Interviewer: Which surface of the target does the binder cover?

Designer: A patch of strands, loops and helical segments where acidic and basic residues sit among greasy ones. The target is the phosphocarrier protein HPr from an Actinomycetes bacterium, a relay for phosphate in bacterial sugar uptake. Nobody has measured binding here: every structure and every effect we discuss is a computed prediction.

Interviewer: Then here are the sequences, with each antibody chain numbered sequentially from its first residue.
Target: MPDSSAALSAMCEVVVGSAAGLHARPAAIVVQTASKLQAAITIQKDDGPVINARSIMSLLTGGIHQGDRIILRAVGESAQDDVKVMADLIAKELDEGTEHH
Starting antibody: VH: EVQLQQSGTVLARPGASVKMSCKASGYNFTRSLMHWVKQRPGQGLEWIGTIYIPDGGASYNQKFKGKAKLTAVTSASTAYMEVSSLTNEDSAVYYCTRRILSSKDDIDYWGQGTSVTVSS VL: DVLMTQTPLSLPVSLGDQASISCRSSQSFLYSGGENTLEWYLQKPGQSPKLLIYKVSNLASGVPDRFSGSGSGTDFTLKISRVEAEDLGVYYCFQSYDGFTFGGGTKLEIK

Co-folded model of the target and the binder:
Amino acid sequence: MPDSSAALSAMCEVVVGSAAGLHARPAAIVVQTASKLQAAITIQKDDGPVINARSIMSLLTGGIHQGDRIILRAVGESAQDDVKVMADLIAKELDEGTEHH
Amino acid sequence: EVQLQQSGTVLARPGASVKMSCKASGYNFTRSLMHWVKQRPGQGLEWIGTIYIPDGGASYNQKFKGKAKLTAVTSASTAYMEVSSLTNEDSAVYYCTRRILSSKDDIDYWGQGTSVTVSS
Amino acid sequence: DVLMTQTPLSLPVSLGDQASISCRSSQSFLYSGGENTLEWYLQKPGQSPKLLIYKVSNLASGVPDRFSGSGSGTDFTLKISRVEAEDLGVYYCFQSYDGFTFGGGTKLEIK
Repeated sequence: MPDSSAALSAMCEVVVGSAAGLHARPAAIVVQTASKLQAAITIQKDDGPVINARSIMSLLTGGIHQGDRIILRAVGESAQDDVKVMADLIAKELDEGTEHH
Repeated sequence: EVQLQQSGTVLARPGASVKMSCKASGYNFTRSLMHWVKQRPGQGLEWIGTIYIPDGGASYNQKFKGKAKLTAVTSASTAYMEVSSLTNEDSAVYYCTRRILSSKDDIDYWGQGTSVTVSS
Repeated sequence: DVLMTQTPLSLPVSLGDQASISCRSSQSFLYSGGENTLEWYLQKPGQSPKLLIYKVSNLASGVPDRFSGSGSGTDFTLKISRVEAEDLGVYYCFQSYDGFTFGGGTKLEIK
């Protein structure tokens, strides 16, 4: 029988904070963070496609906009911590704006 | 039209198990999730766990780990919950529920509830 | 584990009164936007629960504008400006940002 710490998963909901949604720079930051996390993170809006948070192409085509409530799911040993890291990131405005010249 | 139809009332003895069902219609069950909620007589709502249909995996309230088991059969569009080692504390109405998450509006669907009575 | 504490547990009112129901979380939703998953449900006698307010302050479809929600951090409030008979039942807050947790409920009932 598996160890009590094995095959861990977690999930939560988060409201997307970035004005650009999960596109452009916010999407890149999400992918970079997801790639550093131990758990495999997926994102889903409504009954839409399940999005691998490590896939920039899937994320960009996911149609996720500011104010959307999305499901985050994490699978792996650090799932509870990692899903919260990702939720906290996605809840923020990630785009600091454009340079002024 | 979205509907969640739950299985009927269960009378059970202590130590037994009960498996109840929640049949979904009117939406794409295979890309959804299902929450399960407990409500003891005269008491509040308590989240039991959630089954994530796309991968069949479940997440549980720590209180219900080992007590409840969530499964689904996608070809039948049906989610199941099994409650094991029944005691009087398991006498409750059990709901299945889901929400549609959107940027503009939120819509919830609840089953009618399954009443479980555990009597010695 | 996030606990959601509701007060009062019972709120007796007369029809036409203003009602105010409080929900407090055991942990701050410190990172911006976390409180925005806060919802309120109403369970009328003999019925399944039904969504009333989502994202702290947004009224669900069909909910009259005498209902309002507010709050941030750890403290959230549901208000009814003029209580009507159809508003009677048990109100629950619900958070989905850090696990999933219902509040203990507040029963709105006639004096």

Interviewer: The first mutant carries two substitutions: heavy-chain L to K at position 33, in CDR-H1, and light-chain Y to W at position 31, in CDR-L1. What happens?

Designer: Predicted binding is much weaker, so the starting antibody remains the working design. K33 still rests against target I71, as L33 does, and W31 adds contact with target D88 beside K92. The contacts show no clear loss; perhaps a charged lysine is simply a poor neighbor for greasy I71.

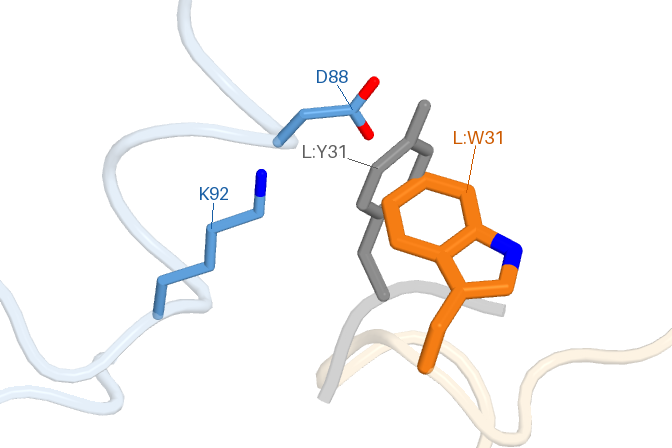
Light-chain Y to W at position 31, near target D88 and K92, with the old side chain gray, the new one orange and the target blue. In every panel, a dashed line is a polar contact in that particular model; a bond that most other predictions lack is treated as absent in the text.

Interviewer: Next, heavy-chain S to L at position 102, in CDR-H3, with light-chain K to H at position 55, in CDR-L2?

Designer: The predicted effect is strongly negative, and neither substitution is kept. K55 touches target V15 and its side chain hydrogen-bonds to the backbone of G67; H55 keeps only V15. S102 grazes target D46, G67, D68 and R69, whereas L102 grazes D46 alone. Leucine's bulk may fit badly there, but the pair can't be separated.

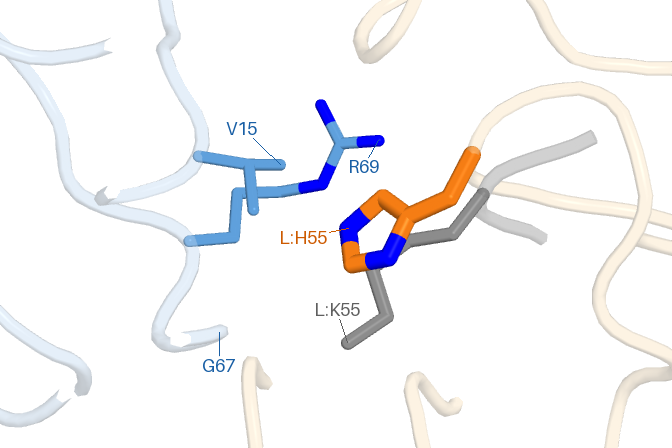
Light-chain K to H at position 55, with target V15, G67 and R69.

Interviewer: And heavy-chain L to E at position 101, in CDR-H3, alongside light-chain Y to K at position 31?

Designer: This mutant is expected to hurt binding badly, and the working design is unchanged. L101 lies against target R69 and its backbone bonds to D46; Y31 only grazes K92. Neither replacement can be placed reliably, so new contacts can't be read. Swapping a greasy side chain for an acid near target D46 is a plausible part of the problem.

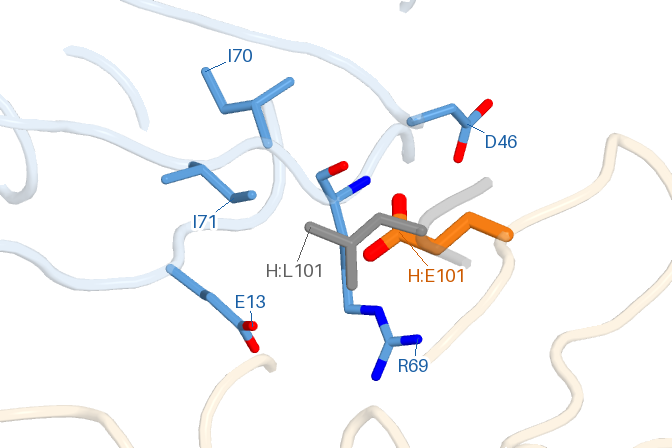
Heavy-chain L to E at position 101, with target E13, D46, R69, I70 and I71.

Interviewer: What about three together: heavy-chain S to G at position 102 and D to L at position 106, both in CDR-H3, and light-chain D to L at position 98, in CDR-L3?

Designer: They are predicted to strengthen binding, and all three are carried forward. D106 has no steady contact, while L106 lies against target R69. D98 gives up a salt bridge with target K84, but L98 still covers that lysine. Light-chain S96 also gains a hydrogen bond to R69. Extra nonpolar contact may help, though no single substitution earns the credit.

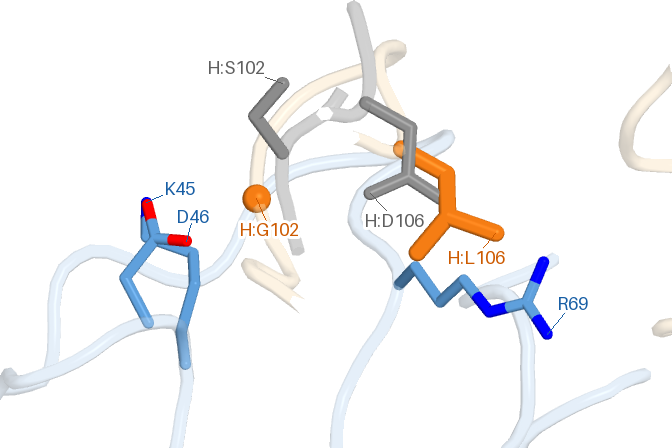
Heavy-chain S to G at position 102 and D to L at position 106, with target K45, D46 and R69.

Interviewer: On that design, heavy-chain L to T at position 33 and light-chain G to N at position 99, in CDR-L3?

Designer: Predicted binding is stronger again, and both join the working design. G99 only grazes target M11; N99 bonds to the M11 backbone through both its own backbone and its side chain. T33 merely grazes Q44 and I71. Heavy-chain R31 now pairs backbone to backbone with target D47 instead of bonding to Q44. Asparagine's polar side chain, which glycine lacks, probably contributes, but the two changes arrive together.

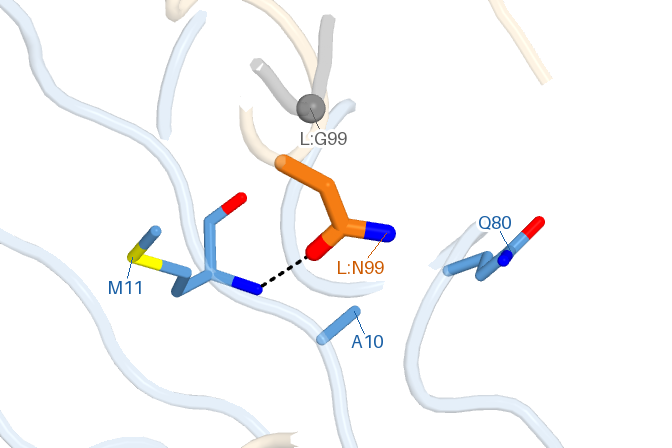
Light-chain G to N at position 99, with target A10, M11 and Q80.

Interviewer: Now heavy-chain Y to F at position 52, in CDR-H2, plus light-chain T to N at position 37, in CDR-L1?

Designer: The predicted effect is close to neutral, so the working design stays as it is. Y52 sits on target R73; F52 also reaches Q44 and I71. N37 swaps contact with R69 for a side-chain hydrogen bond to the E13 backbone. Meanwhile heavy-chain L101 loses its backbone pairing with D46. Gains and losses may roughly cancel.

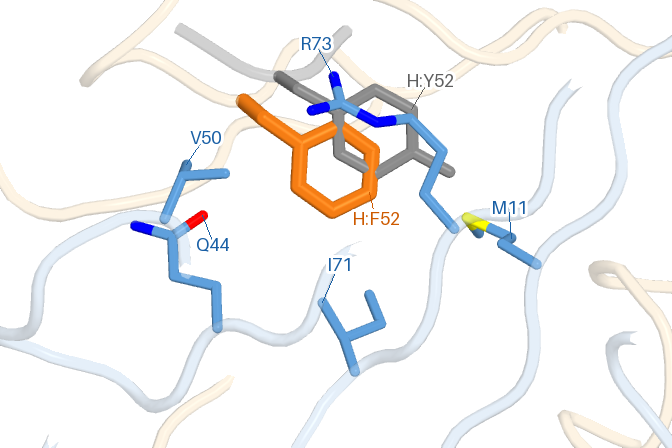
Heavy-chain Y to F at position 52, with target M11, Q44, V50, I71 and R73.

Interviewer: And three heavy-chain substitutions: D to I at position 55, in CDR-H2, with R to Q at position 99 and L to Y at position 101, both in CDR-H3?

Designer: Binding is predicted to weaken greatly, and none is kept. D55 and R99 hold salt bridges with target R73 and E13. I55 touches T42 and V75 instead, Q99 finds no steady partner, and Y101 trades K45 for M11 while keeping I71. The whole pose changes, too. Losing two charge pairs is a likely factor.

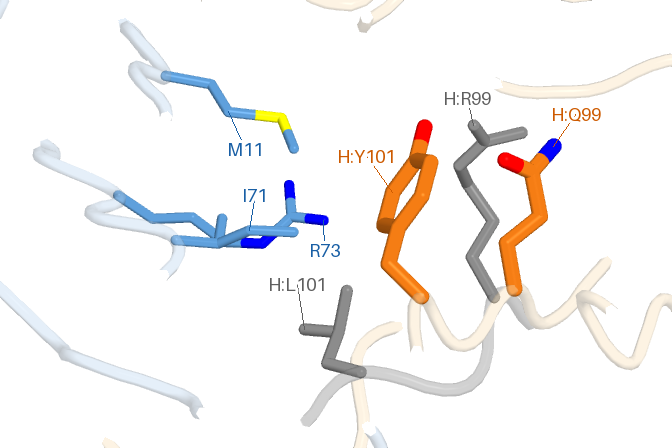
Heavy-chain R to Q at position 99 and L to Y at position 101, with target M11, I71 and R73.

Interviewer: Another heavy-chain trio: S to Y at position 32, in CDR-H1, and D to H at position 55 and G to E at position 57, both in CDR-H2?

Designer: It is expected to hurt a great deal, so the working design stands. Y32 covers target D46 and D47, which S32 only grazes. H55 leaves R73 for V50, while E57 makes a new salt bridge with R73. Neighboring R31 loses its backbone pairing with D47. Tyrosine's bulk may disturb that arrangement, and replacing the R73 salt bridge from another position doesn't rescue the mutant.

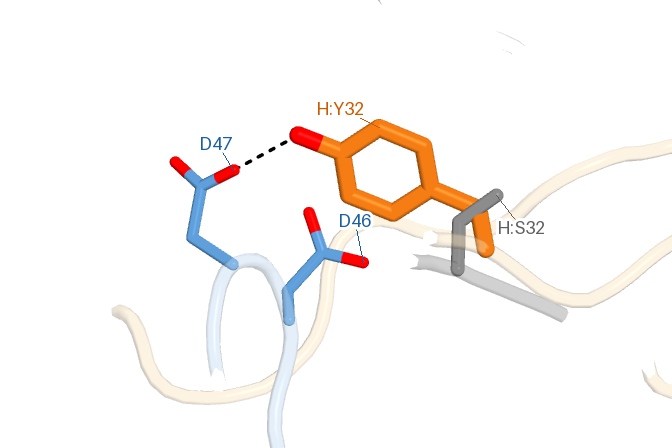
Heavy-chain S to Y at position 32, with target D46 and D47.

Interviewer: How about heavy-chain G to T at position 102 with light-chain Y to F at position 97 and N to P at position 99, both in CDR-L3?

Designer: Much weaker binding is predicted, and the mutant is dropped. Y97 lies on target K84 and bonds to D88; F97 touches A87 instead. P99 loses both links to the M11 backbone, and the backbone at 102 switches from R69 to D46. Phenylalanine lacks tyrosine's hydroxyl and proline lacks asparagine's polar side chain, which may explain some of the loss.

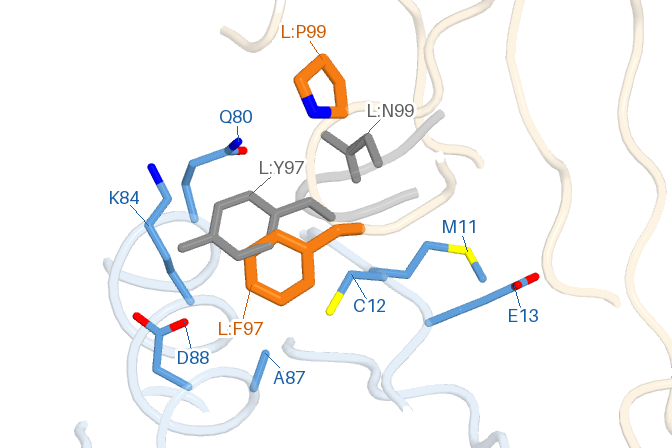
Light-chain Y to F at position 97 and N to P at position 99, with target M11, C12, E13, Q80, K84, A87 and D88.

Interviewer: Then heavy-chain S to T at position 32 and L to V at position 101, with light-chain E to R at position 39, in CDR-L1?

Designer: The predicted effect is strongly negative, and nothing changes in the working design. E39 forms a salt bridge with target R69; R39 turns to E13. V101 gives up K45, I71 and the backbone pairing with D46, resting on R69 instead. T32 still only grazes the target. Putting a positive charge near R69 probably costs something, though V101 may share the blame.

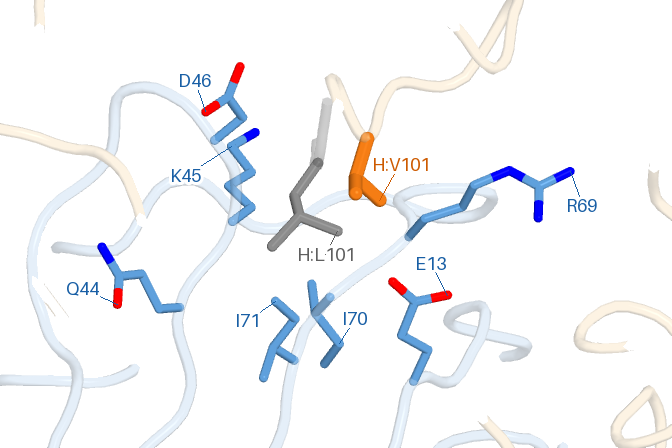
Heavy-chain L to V at position 101, with target E13, Q44, K45, D46, R69, I70 and I71.

Interviewer: What do heavy-chain S to N at position 103, in CDR-H3, and light-chain S to N at position 96 and Y to Q at position 97, both in CDR-L3, do?

Designer: Together they are predicted to weaken binding severely, so all three are discarded. S103 loses its backbone pairing with target R69. N96 still contacts E13, but without the backbone pairing or the bond to R69. Q97 has no steady contact, whereas Y97 holds K84 and D88. The missing aromatic ring is one plausible cause among several.

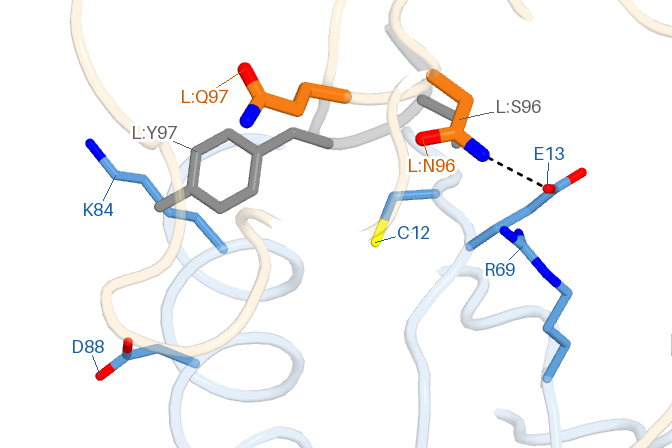
Light-chain S to N at position 96 and Y to Q at position 97, with target C12, E13, R69, K84 and D88.

Interviewer: And heavy-chain R to Y at position 99 with light-chain N to W at position 99?

Designer: A large loss is predicted, and the working design is retained. Heavy-chain Y99 still touches and hydrogen-bonds to target E13, but the salt bridge is gone. Light-chain W99 covers S9, A10 and M11 and keeps the backbone pairing with M11, not the side-chain bond. The added surface apparently doesn't repay what is lost, perhaps including that charge pair.

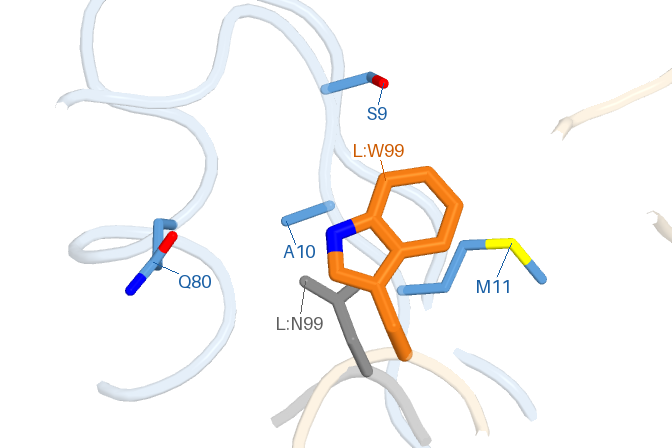
Light-chain N to W at position 99, with target S9, A10, M11 and Q80.

Interviewer: Next, heavy-chain I to E at position 107, at the end of CDR-H3, and light-chain L to D at position 98 and N to G at position 99?

Designer: Predicted binding is weaker, so these aren't adopted. Position 107 has no steady contact with either residue. L98 covers target Q80 and K84, while D98 only grazes them and forms no salt bridge. G99 loses both bonds to the M11 backbone. Less nonpolar contact and a missing polar side chain fit the decline, without saying which matters more.

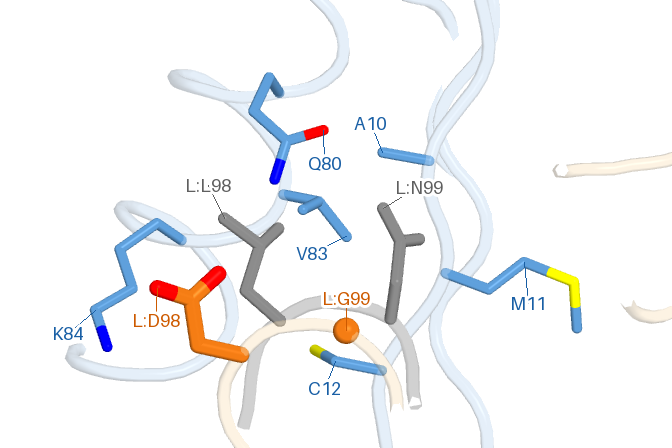
Light-chain L to D at position 98 and N to G at position 99, with target A10, M11, C12, Q80, V83 and K84.

Interviewer: Two in the light chain's CDR-L3: S to G at position 96 and F to L at position 100?

Designer: The mutant is expected to hurt binding, and the working design carries on unchanged. G96 keeps the backbone pairing with target E13 but loses the bond to R69. L100 stays on M11 and leaves E13, which F100 also covers. Both new side chains are smaller, so lost contact is a reasonable explanation.

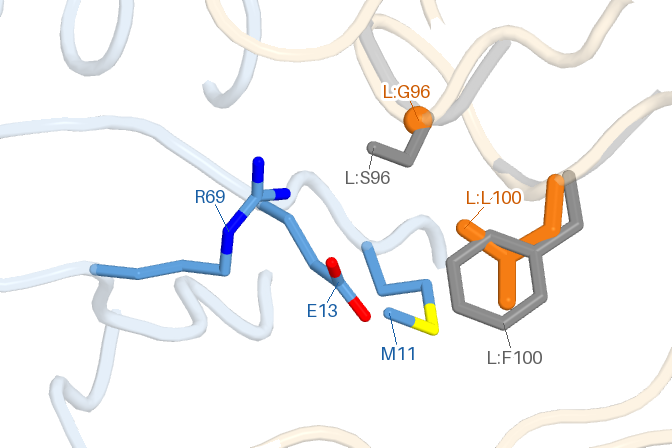
Light-chain S to G at position 96 and F to L at position 100, with target M11, E13 and R69.

Interviewer: Consider heavy-chain T to S at position 33 and L to E at position 101.

Designer: Binding is predicted to be far weaker, and neither is kept. E101 does gain a salt bridge with target R69, but it gives up K45, I71 and the backbone pairing with D46. S33 grazes Q44 and I71 just as T33 does. Suspicion therefore falls on position 101, where one new charge pair may not replace leucine's greasy contact.

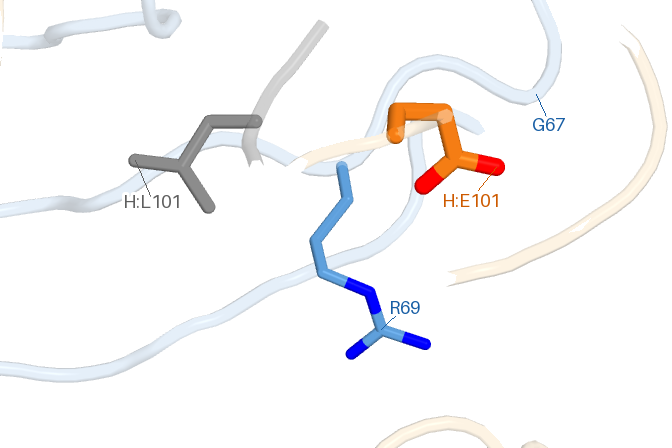
Heavy-chain L to E at position 101, with target G67 and R69.

Interviewer: And heavy-chain K to Y at position 104, in CDR-H3, with light-chain S to E at position 96 and L to N at position 98?

Designer: The predicted effect is heavily negative, and the mutant is set aside. In the working design, K104 touches target G67, S96 bonds to E13 and R69, and L98 covers Q80 and K84. None of the replacements can be placed dependably. An acid at 96, close to target E13, is likely to be repelled, but the others may matter too.

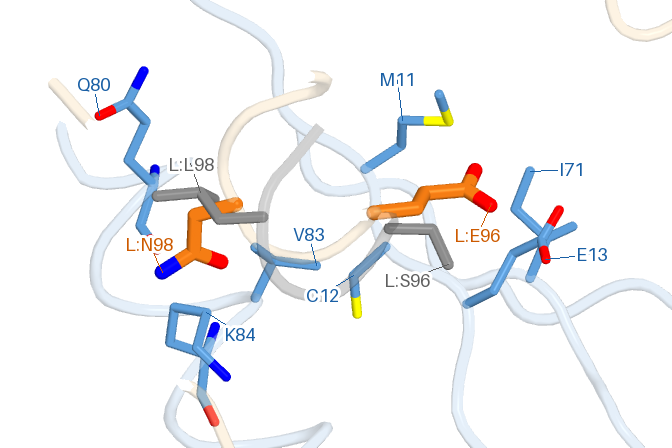
Light-chain S to E at position 96 and L to N at position 98, with target M11, C12, E13, I71, Q80, V83 and K84.

Interviewer: Finally, light-chain E to L at position 35, in CDR-L1, and K to L at position 55?

Designer: Little change is predicted, so neither is adopted. L35 rests on target V15 just as E35 does, and L55 settles on V15, which K55 only grazes. Heavy-chain S103 loses its backbone pairing with R69. The extra greasy contact may be offset by that loss.

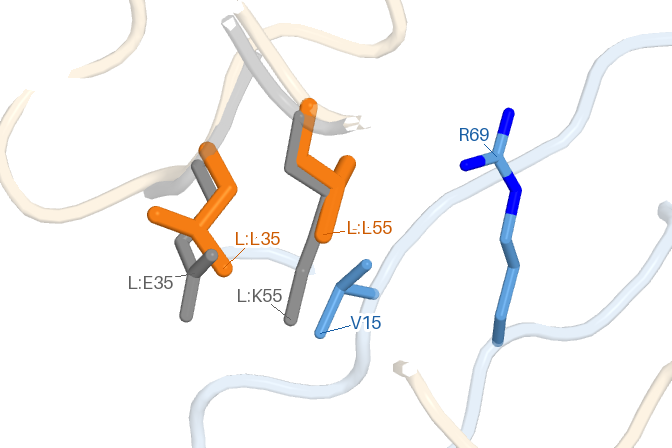
Light-chain E to L at position 35 and K to L at position 55, with target V15 and R69.

Interviewer: So which design ends up best?

Designer: The one with heavy-chain T33, G102 and L106 and light-chain L98 and N99. Its predicted binding is far stronger than the starting antibody's.
Final antibody: VH: EVQLQQSGTVLARPGASVKMSCKASGYNFTRSTMHWVKQRPGQGLEWIGTIYIPDGGASYNQKFKGKAKLTAVTSASTAYMEVSSLTNEDSAVYYCTRRILGSKDLIDYWGQGTSVTVSS VL: DVLMTQTPLSLPVSLGDQASISCRSSQSFLYSGGENTLEWYLQKPGQSPKLLIYKVSNLASGVPDRFSGSGSGTDFTLKISRVEAEDLGVYYCFQSYLNFTFGGGTKLEIK

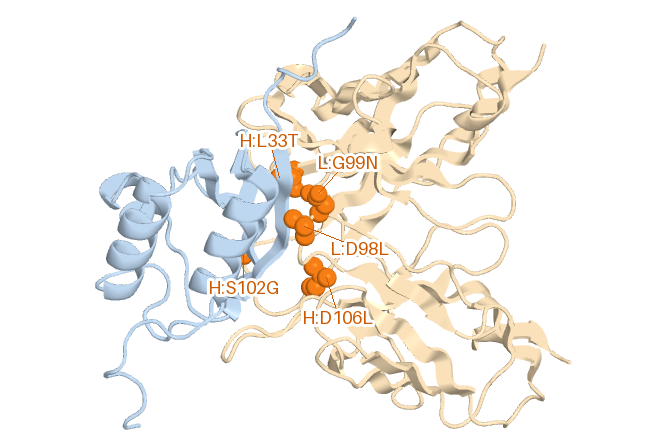
The whole final complex, with the target pale blue, the binder pale orange and the side chains that differ from the start shown as orange spheres.

Interviewer: What does this target want from a binder?

Designer: The predictions favor matched charges first: heavy-chain R99 facing target E13, heavy-chain D55 facing R73, and light-chain E39 facing R69. Every mutant that alters one of these is predicted to be much weaker, though always with other changes present.

Heavy-chain position 101 favors leucine over glutamate, valine or tyrosine. In CDR-L3, the predictions favor a small serine at 96, tyrosine at 97, leucine at 98, asparagine at 99 for the M11 backbone, and phenylalanine at 100. Glycine suits heavy-chain position 102, where leucine and threonine appear only in weaker mutants.

What to avoid is a lysine at heavy-chain 33, a positive charge at light-chain 39, or an acid at light-chain 96. Heavy-chain 52 tolerates phenylalanine, and light-chain 35 and 55 tolerate leucine. Because the substitutions come in groups, these are leanings, not isolated proofs.